Nanobody replacements against a family I36 peptidase inhibitor

A tryptophan, one residue from the C terminus, lies beside several tyrosines on the target, a peptidase inhibitor of family I36 from Pseudonocardiaceae. The binder is a nanobody modelled against this patch. Every structure and every effect on binding here is computed rather than measured.

Target sequence: MLGLTIGALMLVAPMTAQADVPRVGIGVLGGCAPDEWYACGKLGNSSAIRVKYTLDWGNKEGAAGWVYPGQMRGGHGVDVDGFYVGSCGLYTDYGYLPANSGWHKIFDYTYIDVYGSWC

Starting nanobody: QVQLQESGGGLVQAGGSLRLSCAASGRTDGIFGTGWFRQAPGKEREFVAAITWRFGVTKYVDSVKGRFTISRDNSKNTVYLEMNSLKPEDTAVYYCGASDSRDGYADSEGYYDYWGQGTQVTVSS

Predicted starting complex, target first:
Amino acid sequence: MLGLTIGALMLVAPMTAQADVPRVGIGVLGGCAPDEWYACGKLGNSSAIRVKYTLDWGNKEGAAGWVYPGQMRGGHGVDVDGFYVGSCGLYTDYGYLPANSGWHKIFDYTYIDVYGSWC
Amino acid sequence: QVQLQESGGGLVQAGGSLRLSCAASGRTDGIFGTGWFRQAPGKEREFVAAITWRFGVTKYVDSVKGRFTISRDNSKNTVYLEMNSLKPEDTAVYYCGASDSRDGYADSEGYYDYWGQGTQVTVSS
Repeated sequence: MLGLTIGALMLVAPMTAQADVPRVGIGVLGGCAPDEWYACGKLGNSSAIRVKYTLDWGNKEGAAGWVYPGQMRGGHGVDVDGFYVGSCGLYTDYGYLPANSGWHKIFDYTYIDVYGSWC
Repeated sequence: QVQLQESGGGLVQAGGSLRLSCAASGRTDGIFGTGWFRQAPGKEREFVAAITWRFGVTKYVDSVKGRFTISRDNSKNTVYLEMNSLKPEDTAVYYCGASDSRDGYADSEGYYDYWGQGTQVTVSS
């Protein structure tokens, strides 16, 4: 890869490190700020199939996009609000989510990885 | 590598019951699921049932729903197929397969990387 960019995020950037104190308050209830990544909902995809996500729980299909295998979305002002489980069940950090179970919410400060599919 | 051993086959009258076992040994820590398939003389191998190891999610072919139950004993790395209300049409060699893939179609033979040698089930009328 690619990216490597990793997960961090690994680099080390001059950016705020993962261990930094989260600032309380302002972004906790309303979403993530452009200079925040840990306060945002985030979705990673370690499976072999693309996963549909939404950035707007109130308009799921209008704010939908796809996270392809090996990619992630969320952080730095992008707040992933949920992901969709269609015809294949998914192995995720929430556990196994059954096929055709529809949209599942991702809350602030949460990273969900989808690590497999069972069709 | 993973080795699979089926057992529990035999001859039974229609309406009877059998319990098949699929015992896995070897490097089983990477196995995501086990499936049962069967092959009658002159026919293609067909999917019967599958179960995932961690979460116990099951899938059945329609012709066995309500009669067969697949289950897993986590402590023994063994998957069972409980077959009730058996019919002559259930006569076949039953094979178990196991997959070390976290992605795939549970009812597809190609999903399974390891296979047992099969156990015969014969249902007499």

Numbering runs sequentially along each chain, without an antibody scheme. At the start, the binder's CDR1 and CDR2 loops meet target Tyr91, Tyr96 and Trp118, while CDR3 pairs its backbone with target Ser117 and Cys119. Each mutant is made from the parent sequence, meaning the best design so far.

Ala106Glu replaces a CDR3 alanine that rests on target Trp118 and shares a backbone hydrogen bond with Cys119. This mutant should bind far less avidly than the parent sequence. It cannot be placed reliably on the target, perhaps because a long, charged side chain fits poorly beside the indole ring.

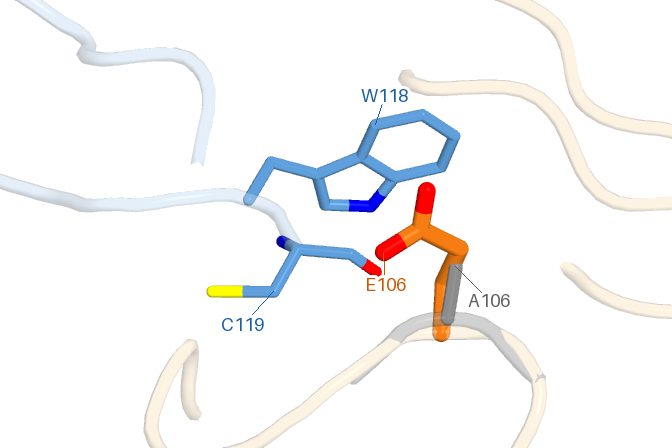
Ala106Glu laid onto the parent's pose near target Trp118 and Cys119, with the old side chain gray, the new one orange and target residues blue. In every panel, a dashed line is a polar contact in that particular model; only those that persist from model to model count as bonds in the text.

Thr52Asp changes a CDR2 threonine that touches target Trp118. When it is introduced, predicted binding improves greatly, and the mutant becomes the parent sequence. Asp52 keeps that contact and also reaches target Tyr91, forming a hydrogen bond, while binder Lys59 gains contact with target Cys119. A carboxylate is a good acceptor for a tyrosine hydroxyl, which may explain the gain.

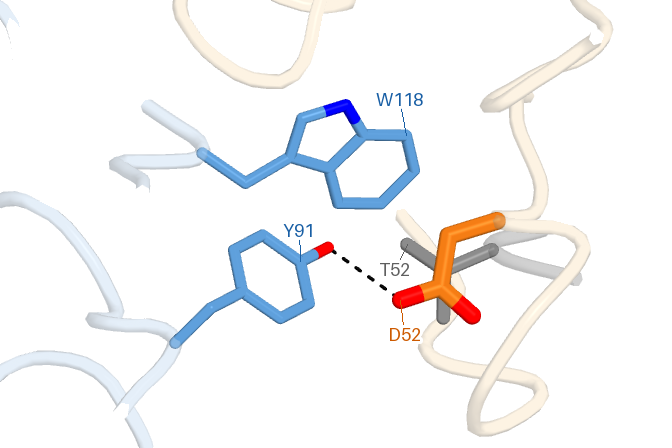
Thr52Asp with target Tyr91 and Trp118.

Phe32Trp/Gly33Val alters CDR1, where the phenylalanine lies against target Tyr91 and the glycine has no lasting contact. The pair is expected to strengthen the complex, and both replacements are carried forward. Trp32 hydrogen-bonds to target Tyr91 and extends to Tyr115, and Val33 meets target Trp118. Fuller coverage of the aromatic patch probably helps, though neither replacement can be credited alone.

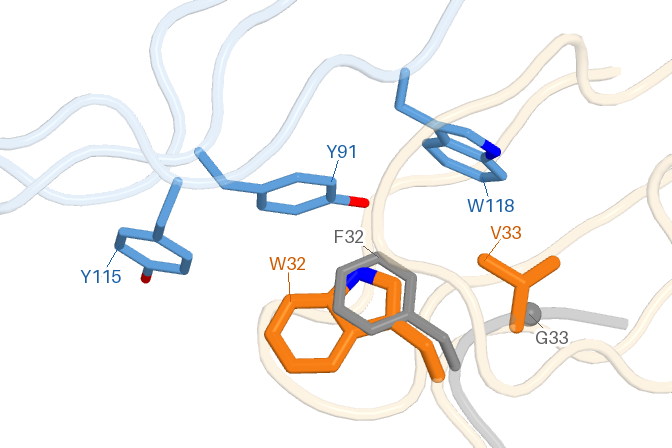
Phe32Trp/Gly33Val with target Tyr91, Tyr115 and Trp118.

Arg102Phe replaces a CDR3 arginine that touches target Tyr115, hydrogen-bonds to its backbone and pairs backbones with Ser117. The mutant should bind less avidly than the parent sequence. Phe102 keeps the packing and pairing, but its ring cannot donate the hydrogen bond. That loss may contribute, along with others such as the bond from binder Trp32 to target Tyr91.

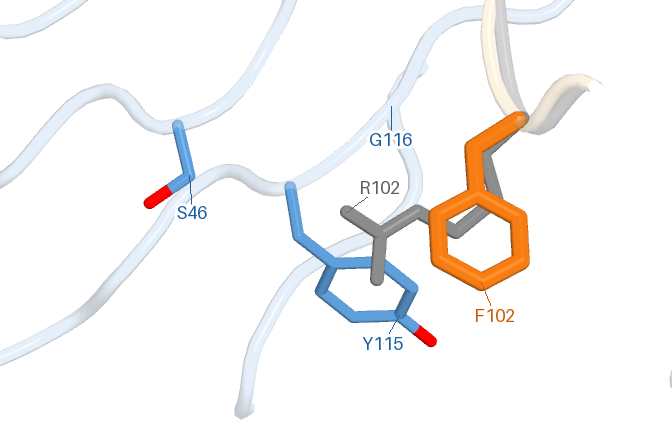
Arg102Phe with target Ser46, Tyr115 and Gly116.

Tyr111Phe removes the hydroxyl from a CDR3 tyrosine that contacts target Trp118. With this replacement, modelled binding holds about steady, and the parent sequence is retained. Phe111 makes no persistent contact, and elsewhere some contacts vanish as hydrogen bonds to target Ser117 and Cys119 appear. The tyrosine's contact seems dispensable, or is offset by these shifts.

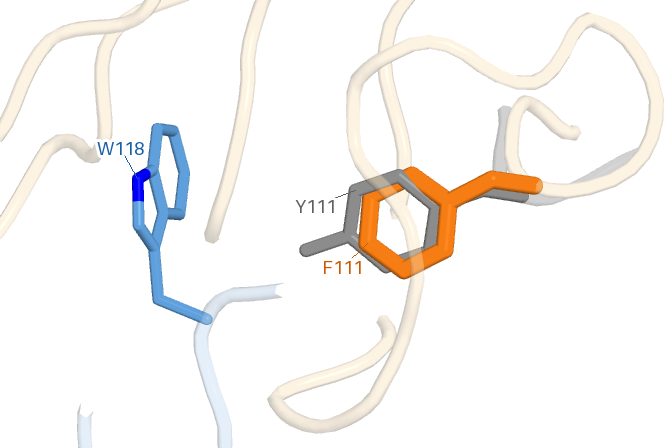
Tyr111Phe with target Trp118.

Phe55Gly/Asp103Thr spans two loops. In CDR2, Phe55 covers target Tyr91, Gly95 and Tyr96. In CDR3, Asp103 sits against target Ser47, Ala48 and Gly116 and hydrogen-bonds to Ala48 and Ser117. The pair is expected to weaken the complex severely. No dependable binding mode emerges, and the cause could be the missing ring, the disturbed polar network or both.

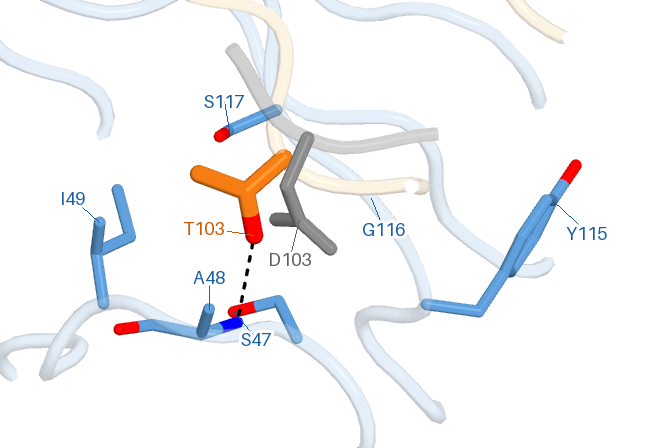
Asp103Thr with target Ser47, Ala48, Gly116, Ser117 and their neighbours.

Ala50Val enlarges a CDR2 alanine in contact with target Trp118. The resulting binder should hold the target far less avidly than the parent sequence. Val50 still touches the tryptophan, but binder Tyr111 loses it and binder Lys59 loses target Cys119. The branched side chain may crowd its neighbours, although these modest contact changes do not explain so large a drop.

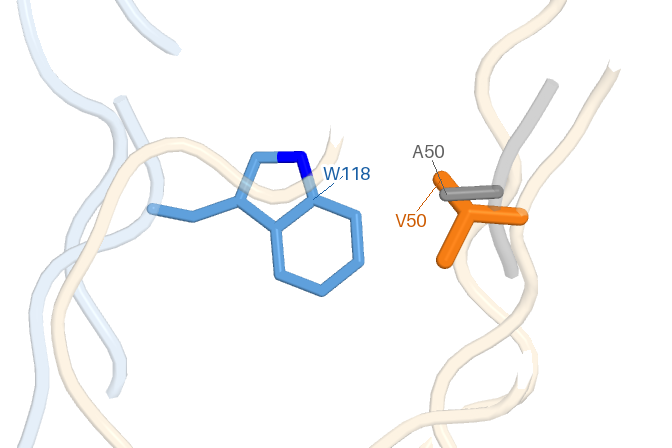
Ala50Val with target Trp118.

Lys59Tyr replaces a CDR2 lysine lying along target Trp118 and Cys119. When it enters the parent sequence, predicted binding declines sharply. The binder's placement becomes uncertain. A rigid ring may be unable to follow the path of the flexible lysine, whose charge could also suit the end of the target chain.

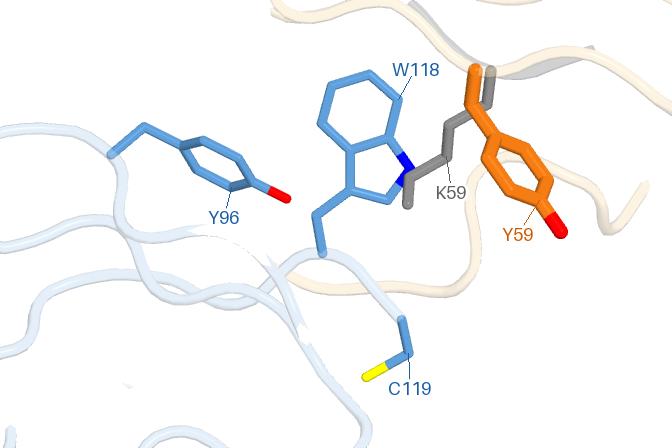
Lys59Tyr with target Tyr96, Trp118 and Cys119.

Val33Pro changes the CDR1 valine that touches target Trp118. It is expected to weaken the complex greatly. Pro33 still reaches the tryptophan, but adjacent binder Trp32 loses its contacts with target Tyr91 and Tyr115. Proline's restricted backbone probably reshapes the loop and displaces its neighbour.

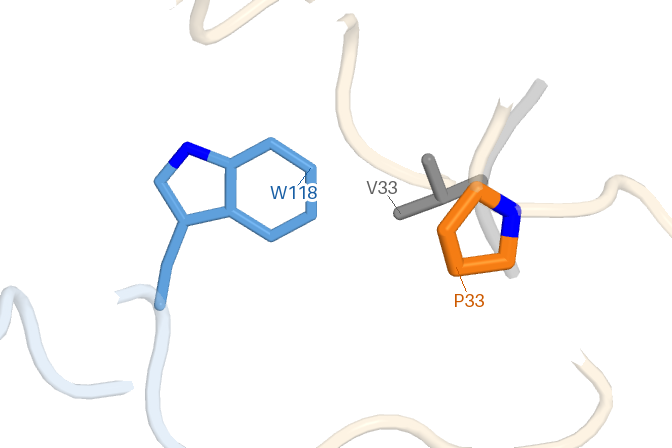
Val33Pro with target Trp118.

Ala50Thr/Gly104Trp replaces the CDR2 alanine beside target Trp118 and a CDR3 glycine whose backbone pairs with target Ser117 and Cys119. This binder should bind much less avidly than the parent sequence. The prediction settles on no trustworthy arrangement. A bulky side chain could obstruct the backbone pairing, and threonine is branched like the earlier valine at position 50, so either replacement may be responsible.

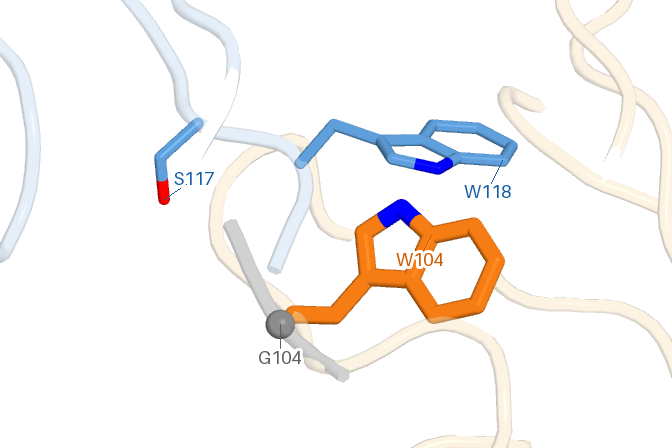
Gly104Trp with target Ser117 and Trp118.

Asp52Trp exchanges the CDR2 aspartate that hydrogen-bonds to target Tyr91 and touches Trp118. On its introduction, computed binding falls steeply. The complex is too uncertain for contacts to be read. Tryptophan lacks the carboxylate and is probably too large for the space by the two target rings.

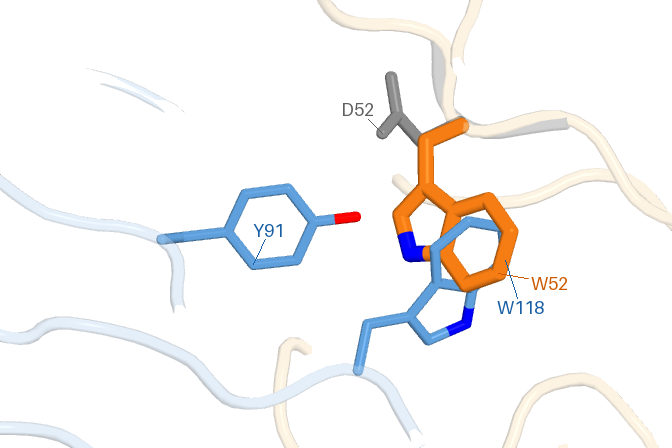
Asp52Trp laid onto the parent's pose, with target Tyr91 and Trp118.

Phe55Leu replaces the CDR2 ring that covers target Tyr91, Gly95 and Tyr96. The replacement is expected to weaken the complex. Leu55 reaches both tyrosines but not Gly95, and binder Trp32 loses its hydrogen bond, among other shifts. A broad, flat ring seems to match this surface better than a branched aliphatic group.

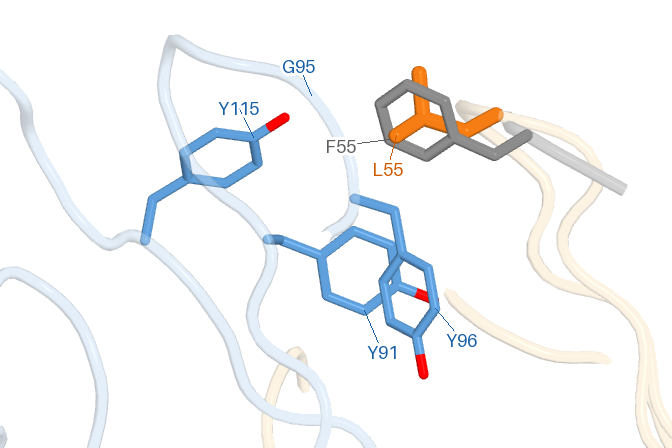
Phe55Leu with target Tyr91, Gly95, Tyr96 and Tyr115.

Asp52Ser puts a small, neutral side chain where the CDR2 aspartate bridges target Tyr91 and Trp118. The mutant should bind less avidly than the parent sequence. Ser52 keeps the tryptophan contact but does not engage the tyrosine, just like the original threonine. Together with the tryptophan mutant, this suggests that the position needs a fairly small acceptor able to reach target Tyr91.

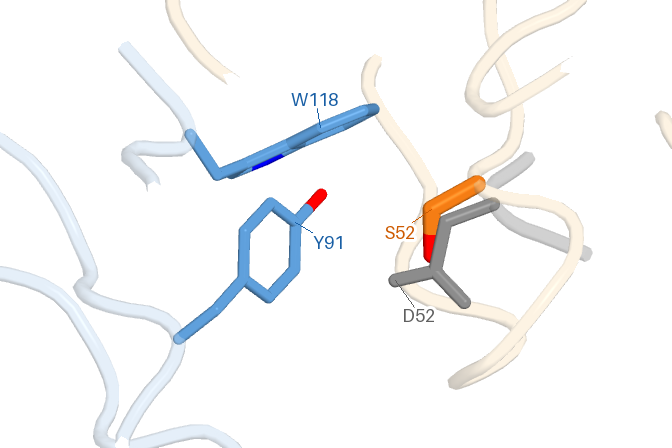
Asp52Ser with target Tyr91 and Trp118.

Trp32Met/Ala106Leu replaces the CDR1 tryptophan that engages target Tyr91 and Tyr115, along with the CDR3 alanine on target Trp118. When both are introduced, modelled binding declines greatly. No reliable placement is found. Methionine gives up aromatic surface, and leucine may be too bulky at position 106, as glutamate may have been, but the two effects cannot be separated.

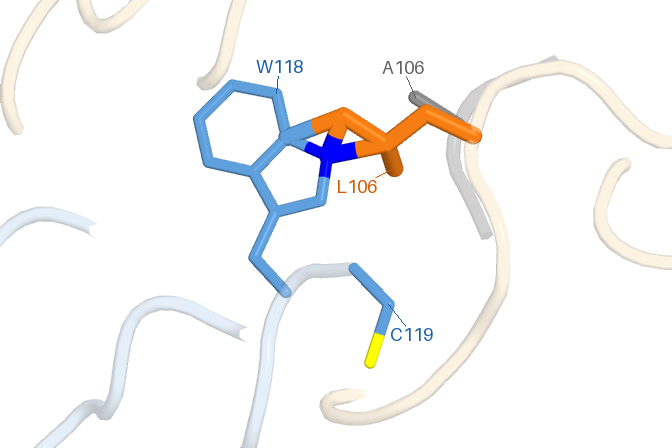
Ala106Leu with target Trp118 and Cys119.

Ala106Pro changes only that CDR3 alanine against target Trp118. It is expected to strengthen the complex, and the mutant becomes the parent sequence. Pro106 keeps the tryptophan contact, while binder Ala50, Lys59 and Arg102 each give up an interaction, so the contacts do not explain the gain. Proline is more compact than glutamate or leucine and may stiffen the loop in its bound shape.

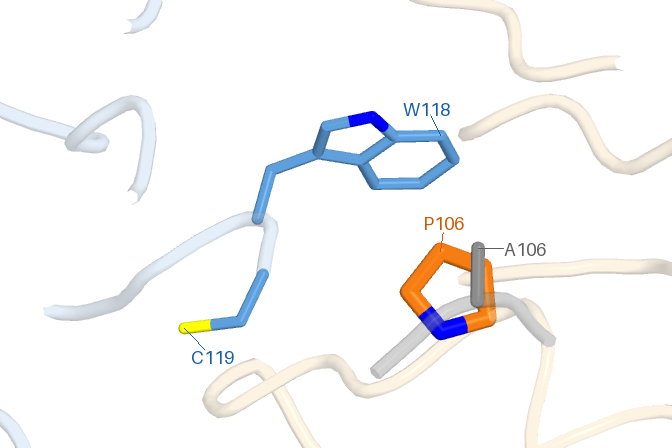
Ala106Pro with target Trp118 and Cys119.

The best design overall is Phe32Trp/Gly33Val/Thr52Asp/Ala106Pro. It is predicted to bind far better than the starting nanobody, and its interface is modelled with confidence.

Final nanobody: QVQLQESGGGLVQAGGSLRLSCAASGRTDGIWVTGWFRQAPGKEREFVAAIDWRFGVTKYVDSVKGRFTISRDNSKNTVYLEMNSLKPEDTAVYYCGASDSRDGYPDSEGYYDYWGQGTQVTVSS

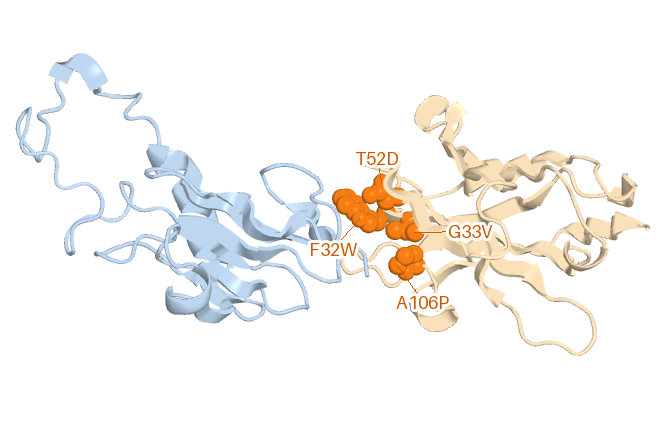
The final complex, with the target pale blue, the binder pale orange and the side chains that differ from the start as orange spheres.

The predictions favor a binder that surrounds target Trp118 with closely fitting side chains: valine at 33 and 57, a flexible lysine at 59 and a compact residue at 106, where proline is the best of those tried. For the target's tyrosines, they favor aspartate at binder position 52 to hydrogen-bond with Tyr91, phenylalanine at 55 to span Tyr91, Gly95 and Tyr96, and tryptophan at 32, introduced together with Val33, to reach Tyr115. In CDR3, they favor keeping the backbone pairing of Arg102 and Gly104 with the target's last residues, with Asp103 against target Ser47 and Ala48 and Tyr105 against target Cys119. Binder position 111 tolerates phenylalanine.

The predictions disfavor branching at binder position 50, large rings at 52 or 59, short hydroxyl side chains at 52, proline at 33, leucine at 55, phenylalanine at 102 and glutamate at 106. Bulk at 104 and leucine at 106 also look unfavorable, though that evidence comes only from paired replacements.